The target is the replication protein from Pygoscelis antarcticus.

Target sequence: MNEVLTDTPDILGVWKLPSNYQFFMCHIHHDHIDYLEDTLQEYEIGEYVIGAEITPSTGIHHFHFLVEMSKYDYAKYSKRVFIEKFKLRGRATKGAPRQYGKVKDIKSLDRAAAYTIKDGKIRTNMSQERISKLAELAYEKKTDDTLAKLIEYVDDNIKELLDYENEPMNYQKKLERIPILIIGWLRTNKKPLRASTIRYYSHQVLAYTKHTDLQYSDSEMYNIMFPHGI

Starting minibinder sequence: HLSPPEMLRLAQRIYDRVDDLDDIFDGDEELDELREEVKILAASFFMAWDSNASDDELEAIFQKLLAANQAYRARRADDEDQ

Structure prediction before any mutation:
């Protein structure tokens, strides 16, 4: 199959999958992955990926599916497999969550696919090249989440460093305090300490900090990123 | 009387409406069960269609689907009037 996942135009809005893709989940034990995959292939499907996960807090086994198939084939598959074979509940009741169904808060086809492969335990007919591109997208998502948390941590703790200054604020001292907090956060979260990563995070803090007296303008960001010009 | 192709098109339209992207509400267990019954009967019709079921068998499933859809829509209309 020769294909390219549709580019996402913008991350700002909620996107719907193309009508010929279905994104769904179930609470079925991972021992059944062969049955789930074999039965899925009995329908007129295109590309697919099945991701296996376990919810850390509950230990519940999940699968996520991204499948090029009609909504009517999904209806048949879900009835045959989820309802008839595994007796799963498709609706929440009395505080118990539903055990199968379509996943609705979808940002894009690429992000649904990346979410499905994020834990690395997959079954798929996609090419290795496509899987590699999706794995890169999954990595970028994790990095974005980490960055937001790191910026929040620095914002909450930066005052302690600044309260000890009796001198006019200077560029080098400001830059030095931010990396020190970043190092502390990385050590606490058992993440690698790499100078290039710490520099990158320092620039992101300067760009996005909630402390407006510390936040850099576009021109200031340009100057620290390109001190000798492009 | 609807022809089999007309029954298929209407079953697809019924399924599309309850394929829960068009009206998101609830925590109403009765409404959820009615919606689920509609989905199950639509799937049954699609399976029978793929299996080349007789016109009589298709009609029987289709009539159950229409009844389930009517029950769902009636219950939903009562909620919207609240």
């Amino acid at each position: 199959m020769n294909e390219v996942l549709t580019d996402t135009p913008d991350i700002l809005g909620v996107w719907k999958l193309p009508s010929n893709y279905q994104f769904f989940m179930c609470h079925i034990h991972h021992d059944h992955i062969d049955y789930l995959e074999d039965t899925l292939q009995e329908y007129e499907i295109g590309e697919y990926v099945i991701g296996a996960e376990i919810t850390p807090s509950t230990g519940i086994h999940h699968f996520h599916f991204l499948v090029e198939m009609s909504k009517y084939d999904y209806a048949k598959y879900s009835k045959r497999v989820f309802i008839e074979k595994f007796k799963l509940r498709g609706r929440a009741t009395k505080g118990a969550p539903r055990q199968y169904g379509k996943v609705k808060d979808i940002k894009s086809l690429d992000r649904a696919a990346a979410y499905t492969i994020k834990d690395g335990k997959i079954r798929t007919n996609m090419s290795q090249e496509r899987i590699s591109k999706l794995a890169e997208l999954a990595y970028e998502k994790k990095t974005d989440d980490t960055l937001a948390k790191l910026i929040e941590y620095v914002d909450d703790n930066i005052k302690e460093l600044l309260d000890y200054e009796n001198e006019p604020m200077n560029y080098q001292k400001k830059l030095e305090r931010i990396p020190i907090l970043i190092i502390g956060w990385l050590r606490t979260n058992k993440k690698p300490l790499r100078a290039s990563t710490i520099r990158y995070y320092s620039h992101q803090v300067l760009a996005y900090t909630k402390h407006t007296d510390l936040q850099y303008s576009d021109s200031e960001m340009y100057n620290i990123m390109f001190p000798h010009g492009i | 009387h609807l022809s089999p192709p007309e029954m298929l098109r209407l079953a697809q339209r019924i399924y599309d409406r309850v394929d829960d992207l068009d009206d998101i509400f609830d925590g109403d267990e009765e409404l959820d069960e009615l919606r689920e019954e509609v989905k199950i009967l639509a799937a049954s019709f699609f399976m029978a269609w793929d299996s080349n079921a007789s016109d009589d068998e298709l009609e029987a499933i289709f009539q159950k689907l229409l009844a389930a859809n009517q029950a769902y829509r009636a219950r939903r209309a009562d909620d919207e009037d609240q």

Nothing here has been measured; every structure and outcome is a computed prediction.

The binder with Tyr15Phe+Ala48Leu should bind far less avidly than the starting design, which remains the running best. Binder Tyr15, in helix 1, lies against target Lys71, Tyr72 and Ala75, while Ala48, in helix 2, has no stable target contact. The variant cannot be placed reliably on the target, so contacts do not show whether the lost hydroxyl or the larger leucine is responsible.

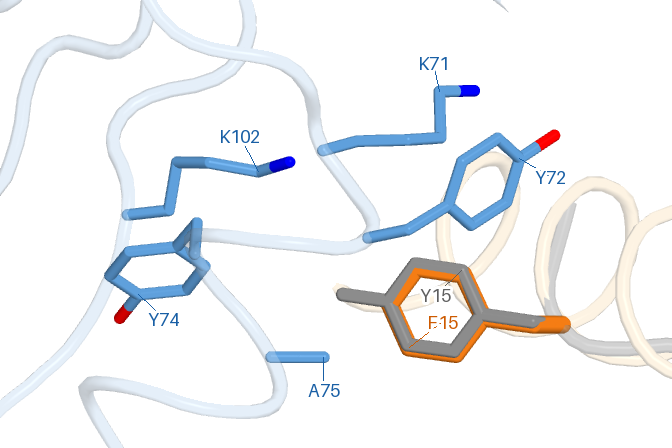
Tyr15Phe is shown near target Lys71, Tyr72 and Ala75, with the old side chain gray, the new one orange and target residues blue. Each close-up shows one of several predicted models, with close polar atoms joined by dashes; the discussion ignores those that don't recur across predictions.

If Tyr15Phe+Arg35Gln is tested, it should come out about level with the running best, so it is not kept. Phe15 meets the same target residues as the tyrosine, and position 35, in helix 2, has no consistent partner before or after. The hydroxyl appears dispensable, which points to Ala48Leu as the likelier cause of the previous loss.

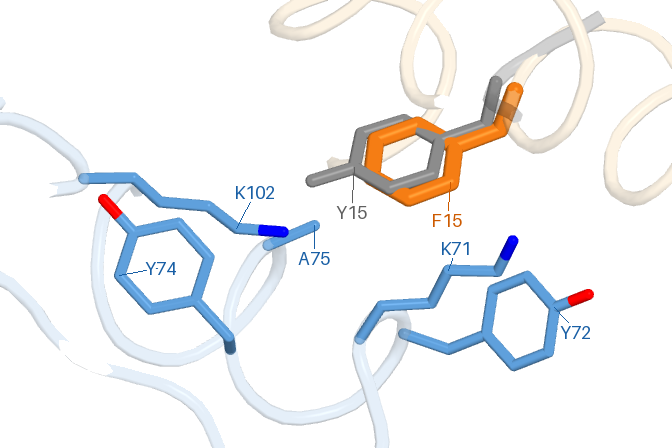
Tyr15Phe is shown with target Lys71, Tyr72, Tyr74 and Ala75.

The Asp20Pro+Ala43Met variant shows far poorer predicted binding. Binder Asp20 only grazes target Lys104, whereas Ala43, in helix 2, sits against target Ala75 and Lys79. No credible complex emerges after the mutations. Proline may distort helix 1 and methionine may crowd the interface, but their effects cannot be separated here.

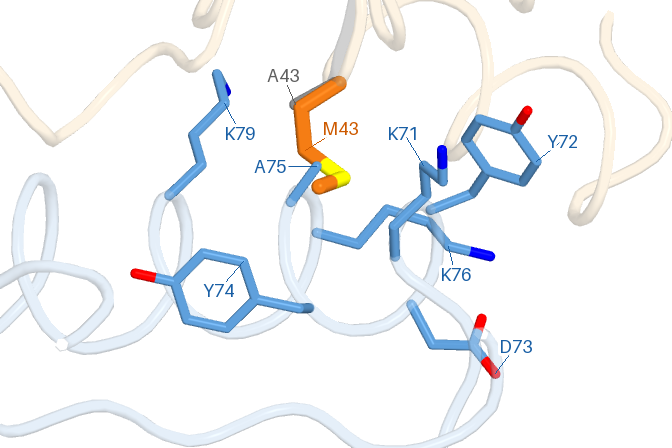
Ala43Met is laid onto the earlier design's pose beside target Ala75, Lys76 and Lys79.

Once Leu10Ala+Gly27Asp is introduced, the design is predicted to bind more tightly, and it becomes the running best. Neither position 10 in helix 1 nor position 27 in the loop holds a steady contact with the target, before or after. The contacts do not explain this gain.

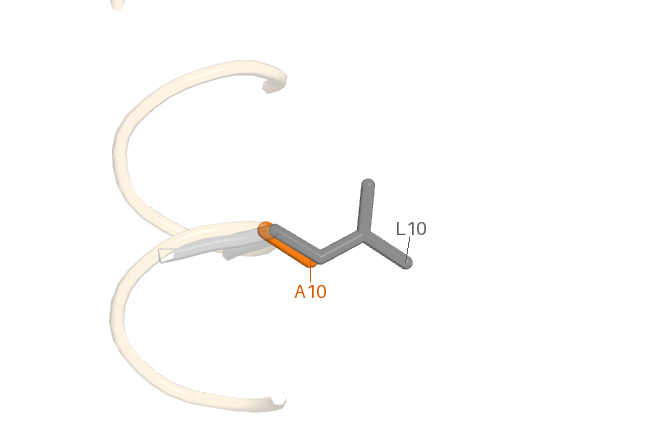
Leu10Ala is shown with no target residue close enough to draw.

The binder with Asp32Gln should bind more avidly than the running best, and the mutation is carried forward. Asp32, in helix 2, scarcely reaches target Arg91. Gln32 rests against that arginine and hydrogen-bonds to the backbone of target Ala92. The longer reach and hydrogen-bonding amide seem to suit this target loop better than a short acidic side chain.

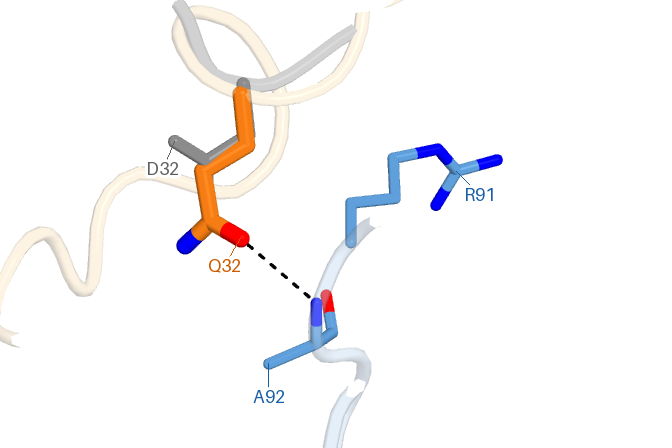
Asp32Gln is shown with target Arg91 and Ala92.

If Ser44Asp+Phe46Trp is tested, it should fall behind the running best. In helix 2, Ser44's hydrogen bond to target Lys79 gives way to packing and a salt bridge from Asp44. Binder Phe46 covers target Tyr72, Ala75 and Lys76, but Trp46 loses Lys76. Binder Asp19 also gains a salt bridge with target Lys104, and the binder's loop reaches target Val103. Added contacts evidently need not improve a design, and either mutation could be at fault.

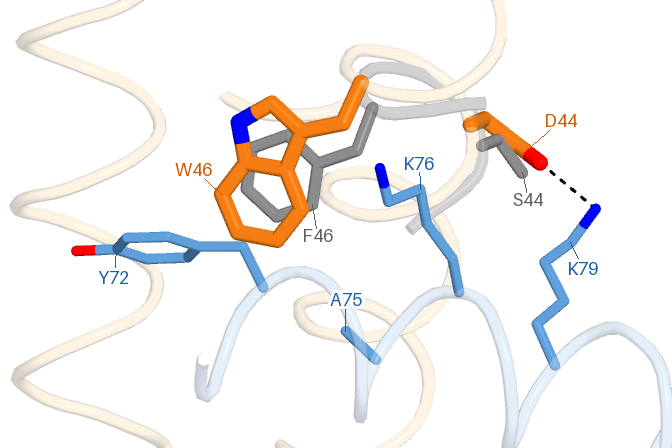
Ser44Asp+Phe46Trp is shown with target Tyr72, Ala75, Lys76 and Lys79.

The Ile40Trp variant shows much poorer binding in the model. Both side chains, in helix 2, touch target Lys79 and Ile83. Elsewhere, however, binder Gln32 loses its hydrogen bond to target Ala92, and binder Glu36 and Asp19 lose their packing against target Gly90 and Lys102, respectively. The bulky double ring may shift how the binder sits.

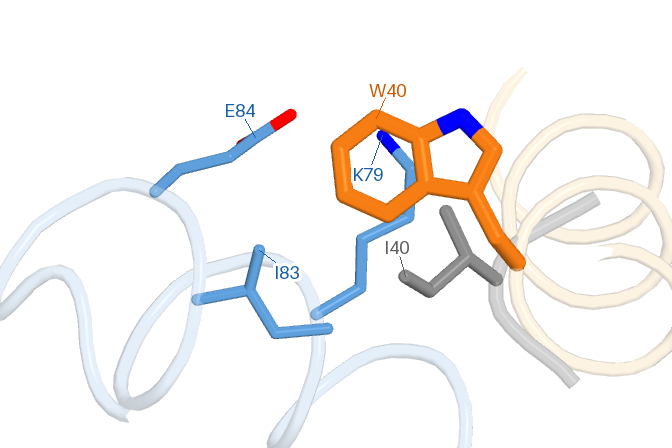
Ile40Trp is shown with target Lys79, Ile83 and Glu84.

Once Gln12Arg+Arg35Gln is introduced, the design is expected to become a tighter binder, and both mutations are kept. Arg12, in helix 1, lies against target Tyr72 as the glutamine does, and position 35 still has no stable partner. Packing against target Lys102 passes from binder Asp19 to Asp22. Arginine can interact favorably with an aromatic ring, and the earlier variant containing Arg35Gln brings no gain, so Arg12 is a plausible contributor, though neither mutation is tested alone.

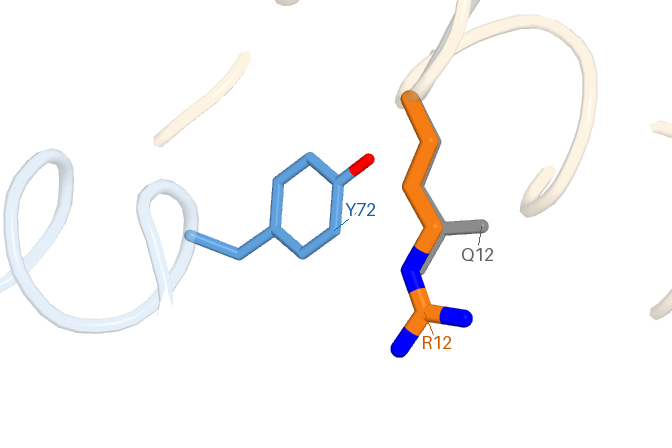
Gln12Arg is shown with target Tyr72.

The binder with Arg12Tyr should bind far less avidly than the running best. Tyr12 still meets target Tyr72, but binder Tyr15 loses a hydrogen bond to the target's Lys71 backbone, and binder Asp22 loses its salt bridge with target Arg98 and its packing against Lys102. New polar contacts from helix 2 to target Arg91 and Lys79 do not compensate. Position 12 seems to prefer a flexible polar chain to a rigid ring.

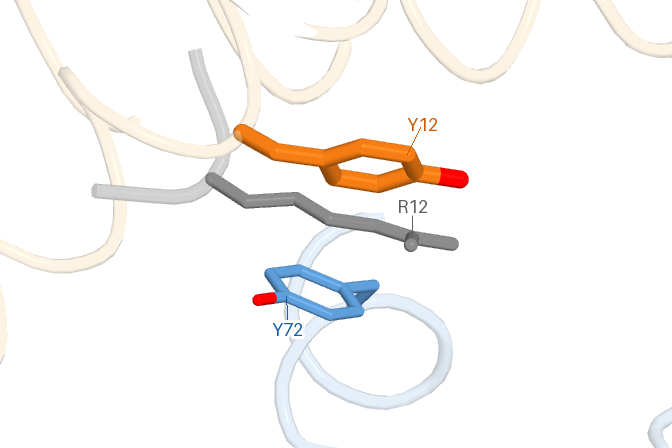
Arg12Tyr is shown with target Tyr72.

If Ile40Trp+Phe46Trp is tested, it should come out far behind the running best. Trp46 retains the phenylalanine's partners this time, while Trp40 keeps target Lys79 but loses Ile83. The binder also gives up contacts with target Lys71 and Arg98. Since Ile40Trp is damaging alone, it could account for this result.

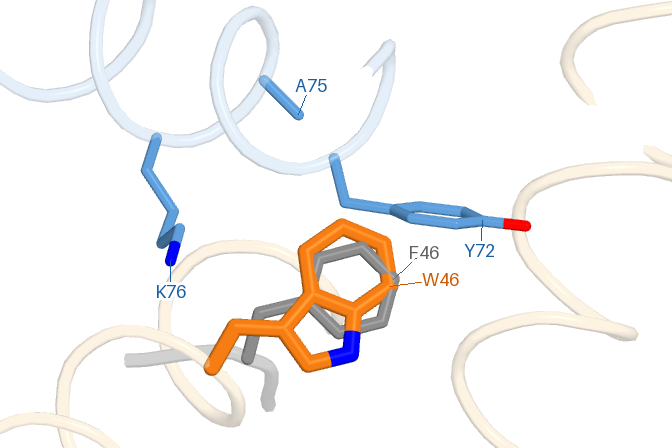
Phe46Trp is shown with target Tyr72, Ala75 and Lys76.

The Ala43Met variant shows far poorer computed binding. Methionine touches target Ala75 and Lys79, as alanine does, but contacts rearrange elsewhere. Some form, while binder Tyr15, Asp22 and Asp23 lose links to target Lys71, Lys102 and Arg98, respectively. The binder and target helices probably lie too close here for a long side chain, which could also explain Asp20Pro+Ala43Met without any effect of proline.

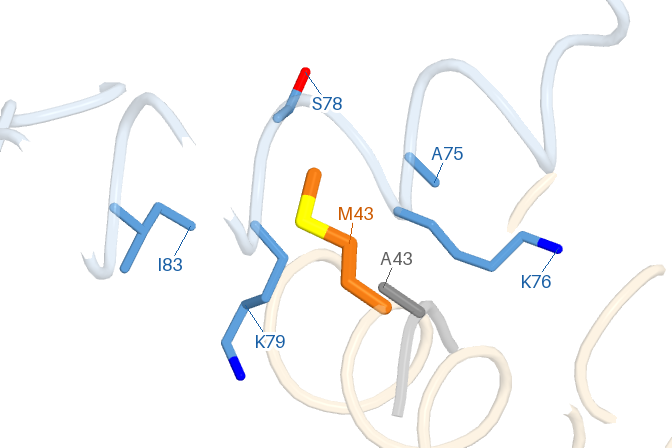
Ala43Met is shown with target Ala75, Ser78 and Lys79.

Once Asp27Asn+Ile40Tyr is introduced, predicted binding is neither appreciably tighter nor weaker, and the running best stands. Binder Asp27 only brushes target Ala92, and Asn27 has no lasting contact. Tyr40 preserves the packing against target Lys79 and Ile83 and adds a hydrogen bond to target Glu84. Position 40 can apparently accept a ring, so tryptophan's difficulty may be its particular size and shape.

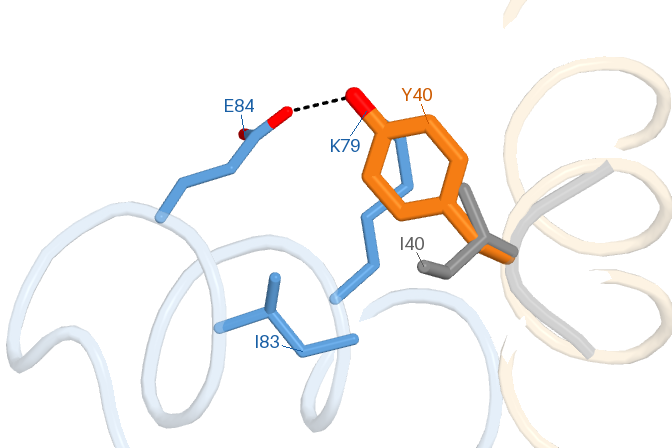
Ile40Tyr is shown with target Lys79, Ile83 and Glu84.

The binder with Ile24Thr should bind about as avidly as the running best, and is not adopted. Ile24, in the loop, nestles among target Met25, Arg98, Tyr100, Gly101 and Lys102, and its backbone hydrogen-bonds to that of Lys102. The smaller, polar Thr24 keeps none of this, so the contacts do not explain the level outcome. The Tyr15, Asp22 and Asp23 links lost with Ala43Met disappear here too, which cautions against blaming earlier setbacks on those losses alone.

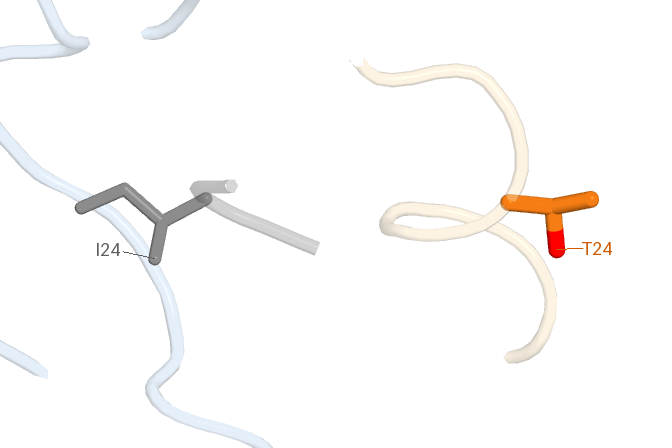
Ile24Thr is shown with the old binder laid onto the new pose and no target residue near enough to draw.

If Asp23Arg+Gln32Arg is tested, it should trail the running best by a wide margin. Loop residue Asp23 touches target Lys104 and hydrogen-bonds through its backbone to target Arg98, while binder Gln32 engages target Arg91 and Ala92. The variant yields no dependable pose. Repulsion between the new arginines and this basic surface is a reasonable inference, though neither mutation is isolated.

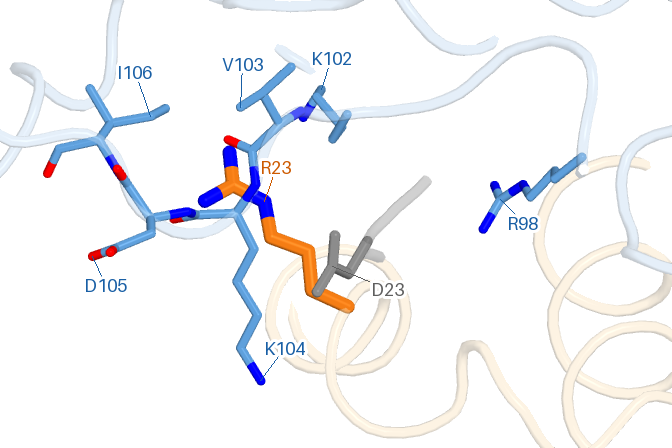
Asp23Arg is laid onto the earlier design's pose near target Arg98, Lys102 and Lys104.

The Asp19His+Asp23Thr variant shows much poorer predicted binding. It removes the helix 1 carboxylate that pairs with target Lys102 and the loop carboxylate beside target Lys104, and its placement on the target becomes uncertain. Lost charge complementarity is a likely reason, but each mutation's share is unknown.

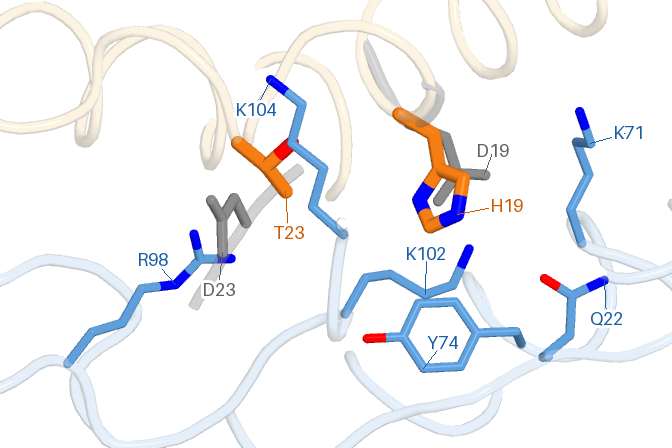
Asp19His+Asp23Thr is laid onto the earlier design's pose near target Arg98, Lys102 and Lys104.

The best design overall carries Leu10Ala+Gln12Arg+Gly27Asp+Asp32Gln+Arg35Gln. It is predicted to bind far better than the starting design, with a confidently modelled interface.

Final sequence: HLSPPEMLRAARRIYDRVDDLDDIFDDDEELQELQEEVKILAASFFMAWDSNASDDELEAIFQKLLAANQAYRARRADDEDQ

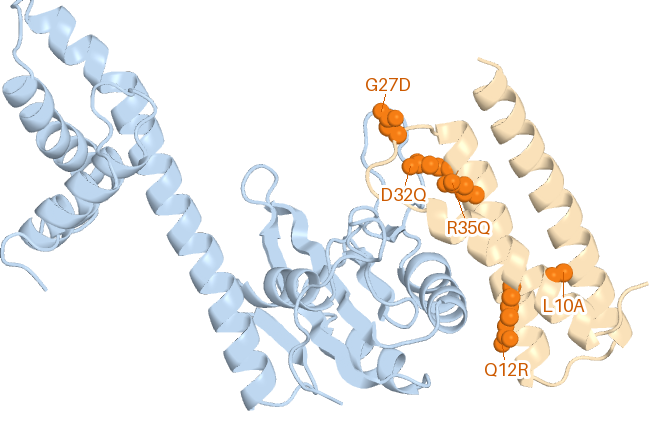
The final complex is shown with the target pale blue, the binder pale orange and the side chains that differ from the start as orange spheres.

The predictions favor a binder that fits closely along the target helix from Lys71 to Ile83. On the binder, that means arginine at 12, tyrosine or phenylalanine at 15, isoleucine or possibly tyrosine at 40, a small alanine at 43 and phenylalanine at 46. Glutamine at 32 extends the interface to target Arg91 and Ala92. Acidic side chains complement the basic surface: binder Asp16 and Asp20 pair with target Lys71, Asp19 with Lys102, Asp22 with Arg98, Glu36 with Arg91 and Asp50 with Lys76, although none is tested singly. Binder Ala10 and Asp27 are worth keeping together, while Ile24 matters less than its contacts suggest.

The predictions argue against tyrosine at 12, tryptophan at 40 and methionine at 43. On the weaker evidence of paired mutations, they also disfavor leucine at 48, Ser44Asp+Phe46Trp, removing the acids at 19 and 23, and placing arginines at 23 and 32.